# An antibody Fv against a Myxococcota DUF5666 protein

The target was a DUF5666 domain-containing protein from Myxococcota.

Target sequence: MGRRMRLVAASSLGLGFGFGVALVPAVAQQEKAPQGEMEVTGPVTNLSGTCPSLQFTIATQQVTTDANTEFDDGTCDAIVNGLAVEVEGMVGSDGVLAAEEVDLKVD

Starting Fv, numbered sequentially along each chain: VH: QVQLQESGPGLVQPSQSLSITCTVSGFSLTDSRVHWVRQSPGKGLEWLGVISKSGNTKYNAAFISRLSISKDNSKSQVFFKMNSLQTNDTAIYFCVRRSVIPTEDVYWGQGTLVTVSA VL: DVLMTQTPLSLPVSLGDQASISCRSSQTLLSSNGNSNLEWYLQKPGQSPKLLIYKASNRASGVPDRFSGSGSGTDFTLKISRVEAADLGVYYCFQKLQGIGTFGGGTKLEIK

All structures and effects on binding described here are a prediction model's estimates, not laboratory measurements.

## CDR-H2 and the light-chain loops

The first variant combined heavy-chain N56F with light-chain L97T. Asn56 had hydrogen-bonded to target Asp72 and Asp73, and Leu97 had rested against target Ala67 and Asn68. The pair ranked worse than the starting design, with no reliable pose. Phenylalanine cannot donate those hydrogen bonds and threonine offers less nonpolar surface, so either could have been responsible.

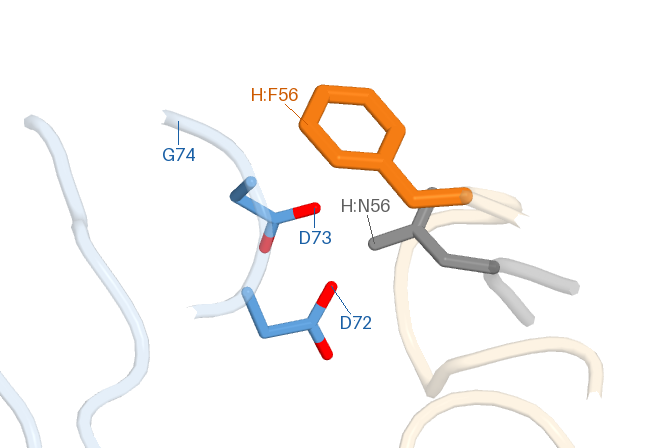
Heavy-chain N56F near target Asp72 and Asp73, with the old side chain gray, the new one orange and target residues blue. The close-ups each come from a single predicted structure, whose polar contacts are dashed; the text goes by what most predictions agree on, which may be fewer bonds.

Light-chain N33L replaced an asparagine that only grazed target Asp66 and Ala98. The prediction was essentially unchanged, and the starting design remained the running best. Leucine nestled against target Met90 and Ala98, but losses elsewhere, including the salt bridge from light-chain Lys55 to target Glu100, may have offset this.

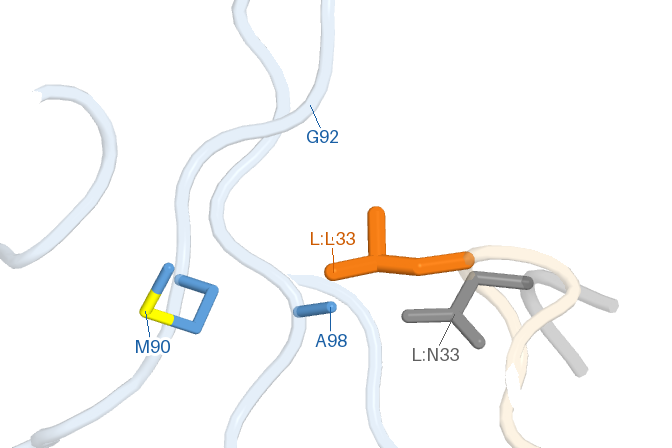
Light-chain N33L near target Met90 and Ala98.

Light-chain S31E and S61H came next. Ser31 had brushed target Asp66 and Asn68, while Ser61 had no lasting target contact. The calculation was indifferent to the pair. Glu31 leaned on target Asn68 but approached the like charge of target Glu100, perhaps an even trade, and His61 stayed out of the interface.

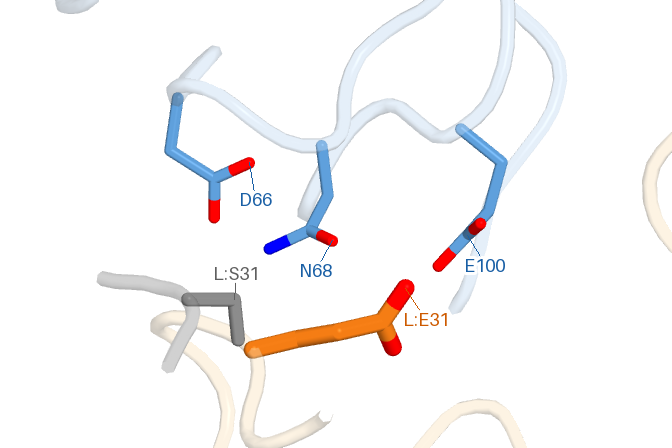
Light-chain S31E near target Asp66, Asn68 and Glu100.

## The CDR3 loops and their neighbors

Heavy-chain I101S altered the CDR-H3 residue lying across target Glu37, Glu88, Gly89 and Met90. It was computed to be unfavorable, and the complex could not be placed with confidence. Small, polar serine probably could not cover the surface that isoleucine had buried.

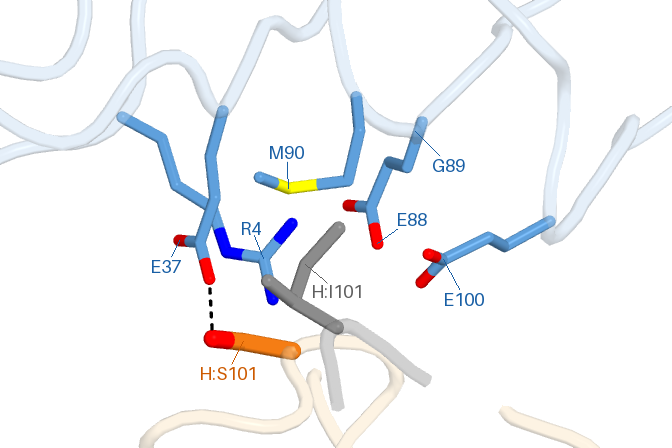
Heavy-chain I101S near target Glu37, Glu88, Gly89 and Met90.

Light-chain N37D put a charge on a residue that hydrogen-bonded to target Asn68. It ranked level with the running best. Aspartate lost that bond and sat near the like-charged target Glu100, so the original contact seemed dispensable.

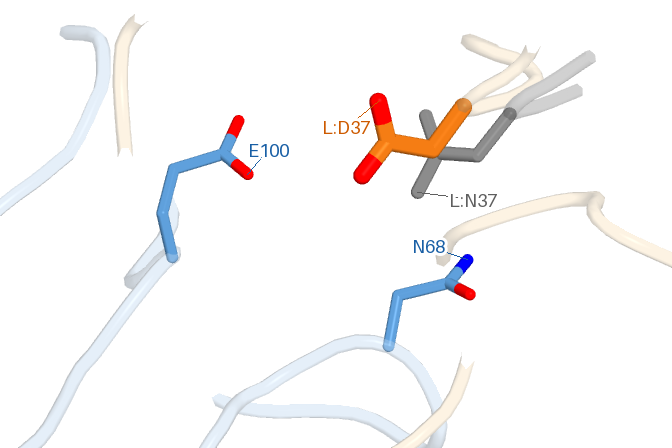
Light-chain N37D near target Asn68 and Glu100.

In CDR-L3, light-chain Q98E accompanied G99R. Gln98 had lightly touched target Ala67 and Asn68, and Gly99 had skimmed target Glu70. This variant came out behind in the prediction and had no dependable pose. Glutamate may have suited the acidic target poorly, or arginine may not have fitted in glycine's place.

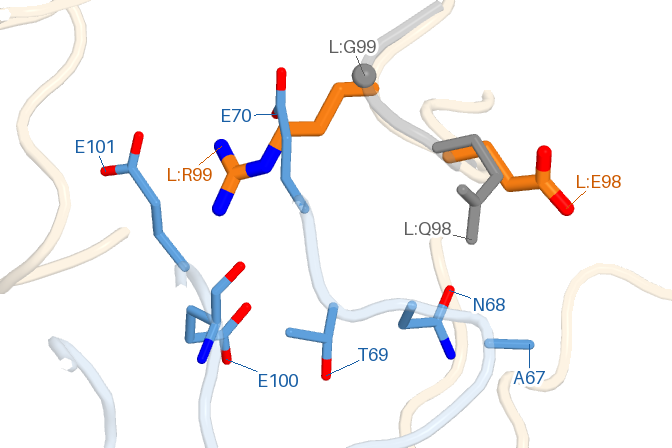
Light-chain Q98E and G99R, laid onto the earlier pose, near target Ala67, Asn68 and Glu70.

## Around the target's acidic residues

Heavy-chain S54G removed a hydroxyl that hydrogen-bonded to target Asp72 and Asp73. The ranking hardly moved. Glycine kept only a faint contact with Asp73, but new salt bridges, from heavy-chain Arg33 to target Asp72 and heavy-chain Lys53 to target Glu86, may have compensated.

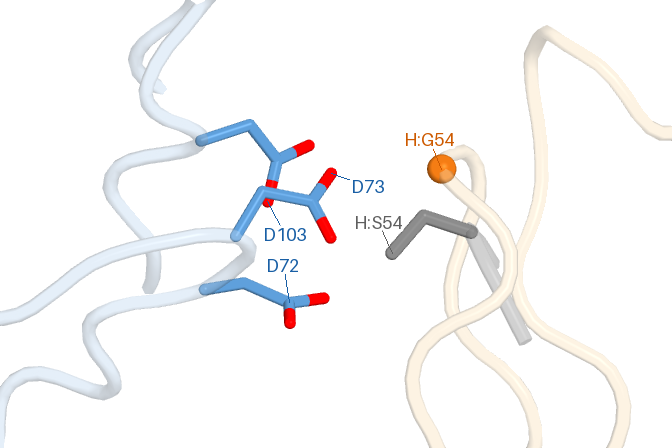
Heavy-chain S54G near target Asp72 and Asp73.

Heavy-chain S54R changed the same serine, alongside light-chain G99L next to target Glu70. The calculation strongly disfavored the pair and gave no trustworthy pose. Arginine's charge should suit aspartates, so crowding at either position was a plausible cause.

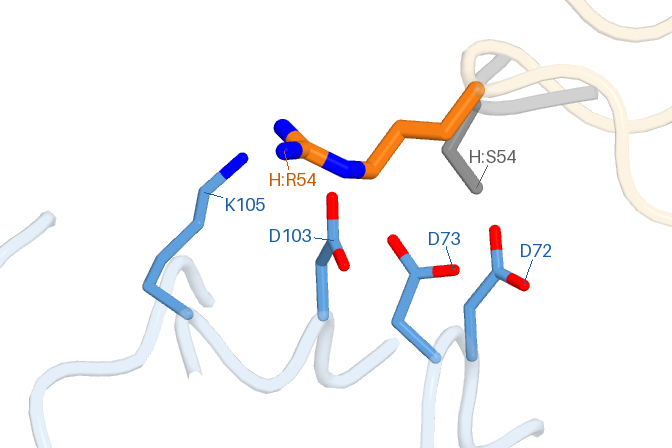
Heavy-chain S54R, laid onto the earlier pose, near target Asp72 and Asp73.

Heavy-chain V100F and P102R were tried together. Val100 had contacted target Glu88, Glu100 and Glu101, and Pro102 had contacted target Met90 and Glu100. The variant ranked worse, leaving its binding mode uncertain. Added bulk, or the loss of proline's rigidity, might have distorted CDR-H3.

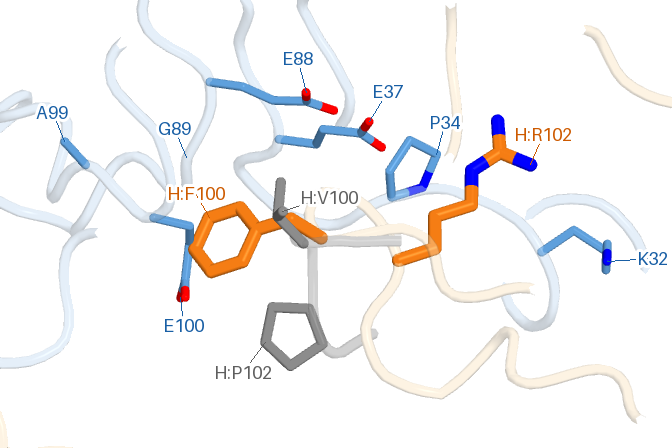
Heavy-chain V100F and P102R, laid onto the earlier pose, near target Glu37, Glu88 and Glu100.

Heavy-chain R33S removed an arginine that formed salt bridges with target Glu70 and Glu101, while light-chain G99R again replaced the glycine beside Glu70. The pair fell far behind in the prediction, without a credible pose. Losing the bridges was a likely cost, although every variant replacing light-chain Gly99 had also ranked worse.

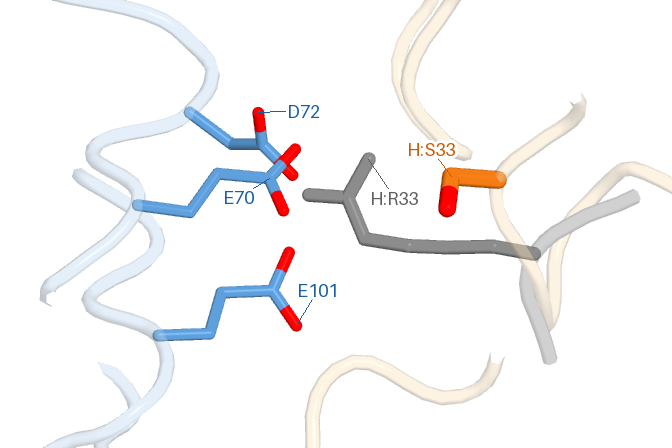
Heavy-chain R33S near target Glu70, Asp72 and Glu101.

## The target's Thr64 to Asp73 stretch

Light-chain S31T and L97I changed a serine grazing target Asp66 and Asn68 and the leucine against target Ala67 and Asn68. Though conservative, they were computed to be unfavorable, and no convincing pose emerged. Both add branching near the backbone, which one of these loops may have tolerated poorly.

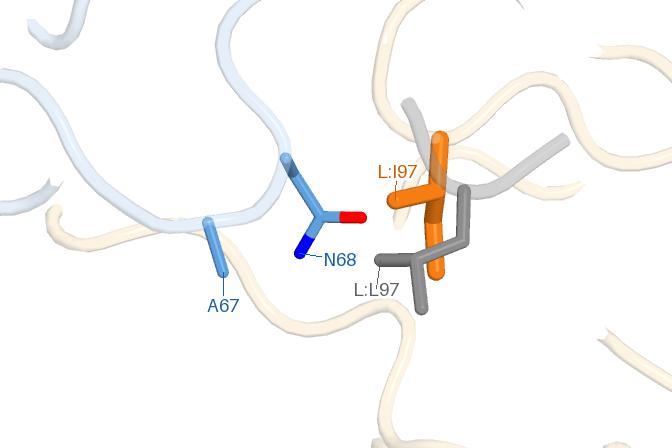
Light-chain L97I near target Ala67 and Asn68.

Heavy-chain S52T was paired with light-chain S32N. Ser52 had hydrogen-bonded to target Asp72, and Ser32 to target Asp66 through both side chain and backbone. The pair came out ahead in the prediction and became the running best. Asn32 kept the backbone bond to Asp66 and added hydrogen bonds to target Thr64 and the Thr65 backbone, whereas Thr52 only skimmed target Glu70 and Asp72. The amide's longer reach was the likelier benefit, though neither substitution was tested alone.

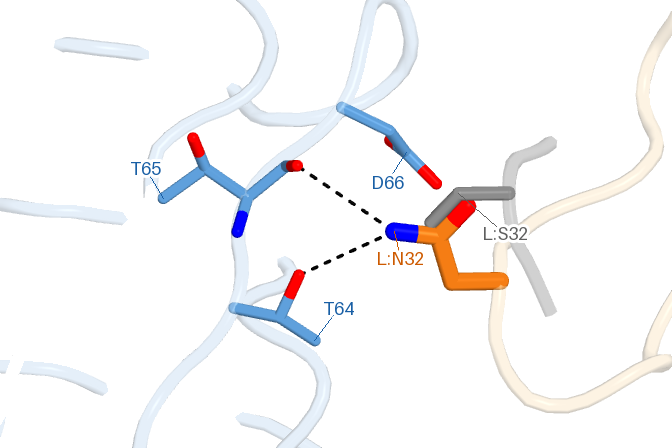
Light-chain S32N near target Thr64, Thr65 and Asp66.

Heavy-chain S54N and light-chain Q98Y were added to that design. There, Ser54 hydrogen-bonded only to target Asp73, and Gln98 to the backbone of target Ala67 and Thr69. The calculation favored this variant, and both substitutions were carried forward. Asn54 hydrogen-bonded to both Asp72 and Asp73, and heavy-chain Thr52 now bonded to Asp72 too. Tyr98 lay against Ala67, with a hydrogen bond between their backbones. A closer fit at either site could have explained the gain.

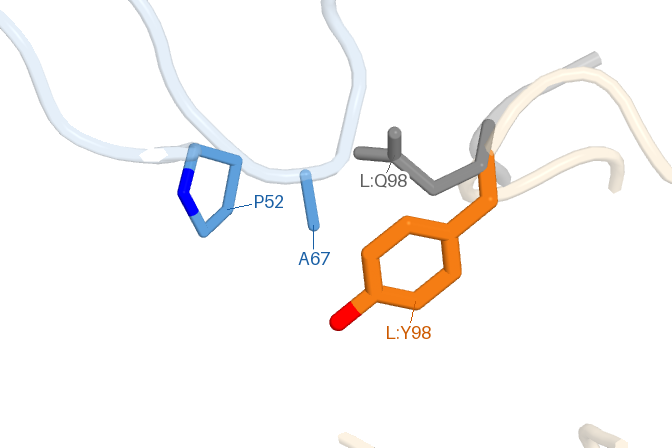
Light-chain Q98Y near target Pro52 and Ala67, with the old binder laid onto the new pose.

## CDR-H1 and the glutamate pair

Heavy-chain R33L came with light-chain N37S. Arg33 still bridged target Glu70 and Glu101, and Asn37 hydrogen-bonded to target Asn68. The variant ranked far worse and lacked a reliable pose. Because light-chain N37D had been tolerated, suspicion fell mainly on the lost arginine.

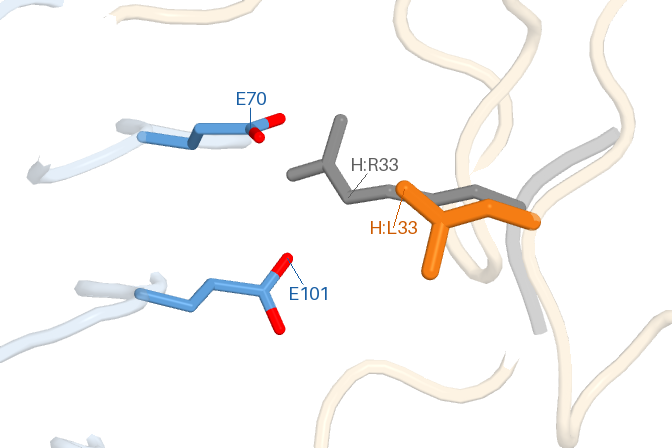
Heavy-chain R33L, laid onto the earlier pose, near target Glu70 and Glu101.

Heavy-chain R33F replaced that same bridging arginine on its own. It was computed to be strongly unfavorable, again with an uncertain pose. This isolated the position: with serine, leucine and phenylalanine all appearing in large setbacks, the two glutamates probably needed a positive partner here.

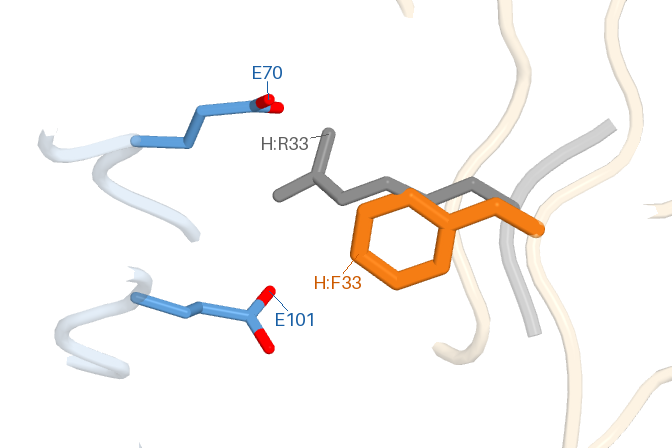
Heavy-chain R33F, laid onto the earlier pose, near target Glu70 and Glu101.

## CDR-L1, CDR-L3 and CDR-H3

Light-chain N32R and L97Q replaced the asparagine bonded to target Thr64, Thr65 and Asp66 and the leucine against target Ala67 and Asn68. The calculation disfavored them. Arg32 lost the Thr64 hydrogen bond but reached target Ser53, Leu54 and Gln55, while Gln97 hydrogen-bonded to Asn68. These broader contacts did not explain the decline, although every variant replacing light-chain Leu97 had ranked worse.

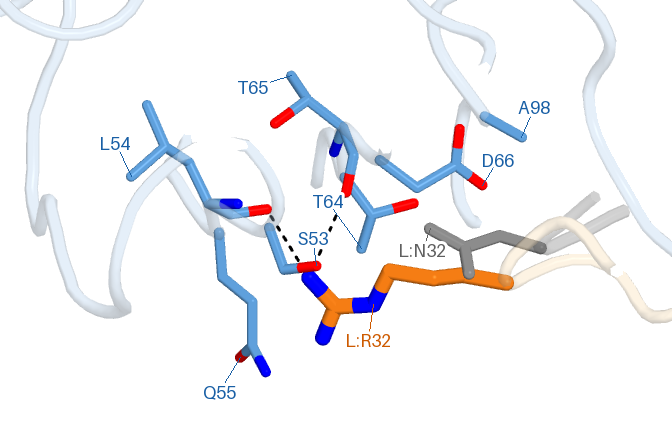
Light-chain N32R near target Ser53 to Gln55 and Thr64 to Asp66.

Heavy-chain V100P changed a valine now touching target Glu70, Glu100 and Glu101, while light-chain N32S reverted the asparagine spanning target Thr64 to Asp66. The pair came out behind in the prediction. Pro100 touched only Glu101, and Ser32 lost the Thr65 bond and the close packing against Asp66. Thinner contact at either position may have been the cause.

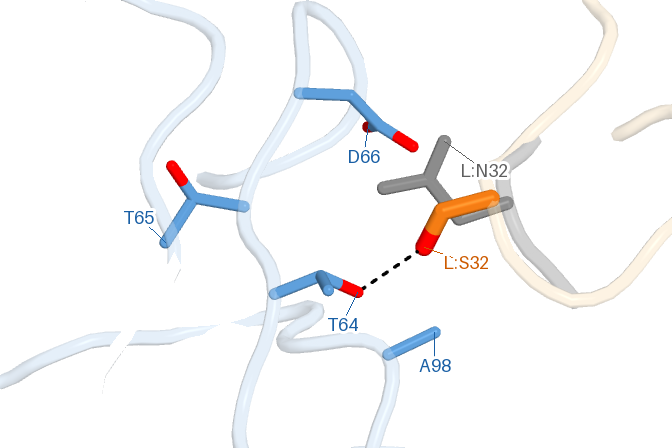
Light-chain N32S near target Thr64, Thr65 and Asp66.

Heavy-chain I101M replaced the isoleucine covering target Glu37, Glu88, Gly89, Met90 and Glu100. It ranked better and became the running best. Methionine touched the same residues, so the contacts alone gave no explanation. Its flexible, unbranched chain may have settled more closely onto the surface that serine seemed too small to cover.

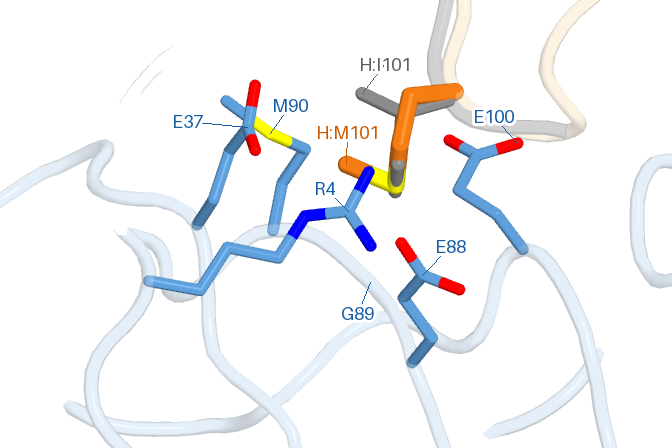
Heavy-chain I101M near target Glu37, Glu88, Gly89, Met90 and Glu100.

## What this target wants from a binder

The best design overall carried heavy-chain S52T, S54N and I101M with light-chain S32N and Q98Y. It ranked far better than the start, with a confidently predicted interface.

Final sequence: VH: QVQLQESGPGLVQPSQSLSITCTVSGFSLTDSRVHWVRQSPGKGLEWLGVITKNGNTKYNAAFISRLSISKDNSKSQVFFKMNSLQTNDTAIYFCVRRSVMPTEDVYWGQGTLVTVSA VL: DVLMTQTPLSLPVSLGDQASISCRSSQTLLSNNGNSNLEWYLQKPGQSPKLLIYKASNRASGVPDRFSGSGSGTDFTLKISRVEAADLGVYYCFQKLYGIGTFGGGTKLEIK

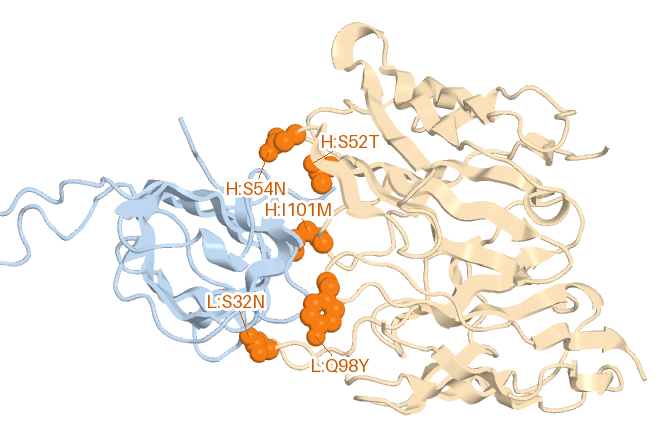
The final complex, with the target pale blue, the binder pale orange and side chains differing from the start as orange spheres.

The predictions most clearly favored arginine at heavy-chain 33, bridging target Glu70 and Glu101, and a sizable nonpolar side chain at heavy-chain 101, with methionine preferred over the patch around target Gly89 and Met90.

Evidence from paired substitutions was less direct. It favored compact hydrogen-bond donors at heavy-chain 52, 54 and 56, facing target Asp72 and Asp73, and asparagine at light-chain 32, along target Thr64 to Asp66. It also supported light-chain Leu97 and Tyr98 against target Ala67. Light-chain 31, 33, 37 and 61 each tolerated some change.

The predictions argued against removing heavy-chain Arg33 or putting a small polar residue at heavy-chain 101 and, more tentatively, against replacing light-chain Gly99 or heavy-chain Val100 and Pro102. Although the target's surface was acidic, every variant that introduced an arginine ranked worse, suggesting that positive charge helped only where it fitted.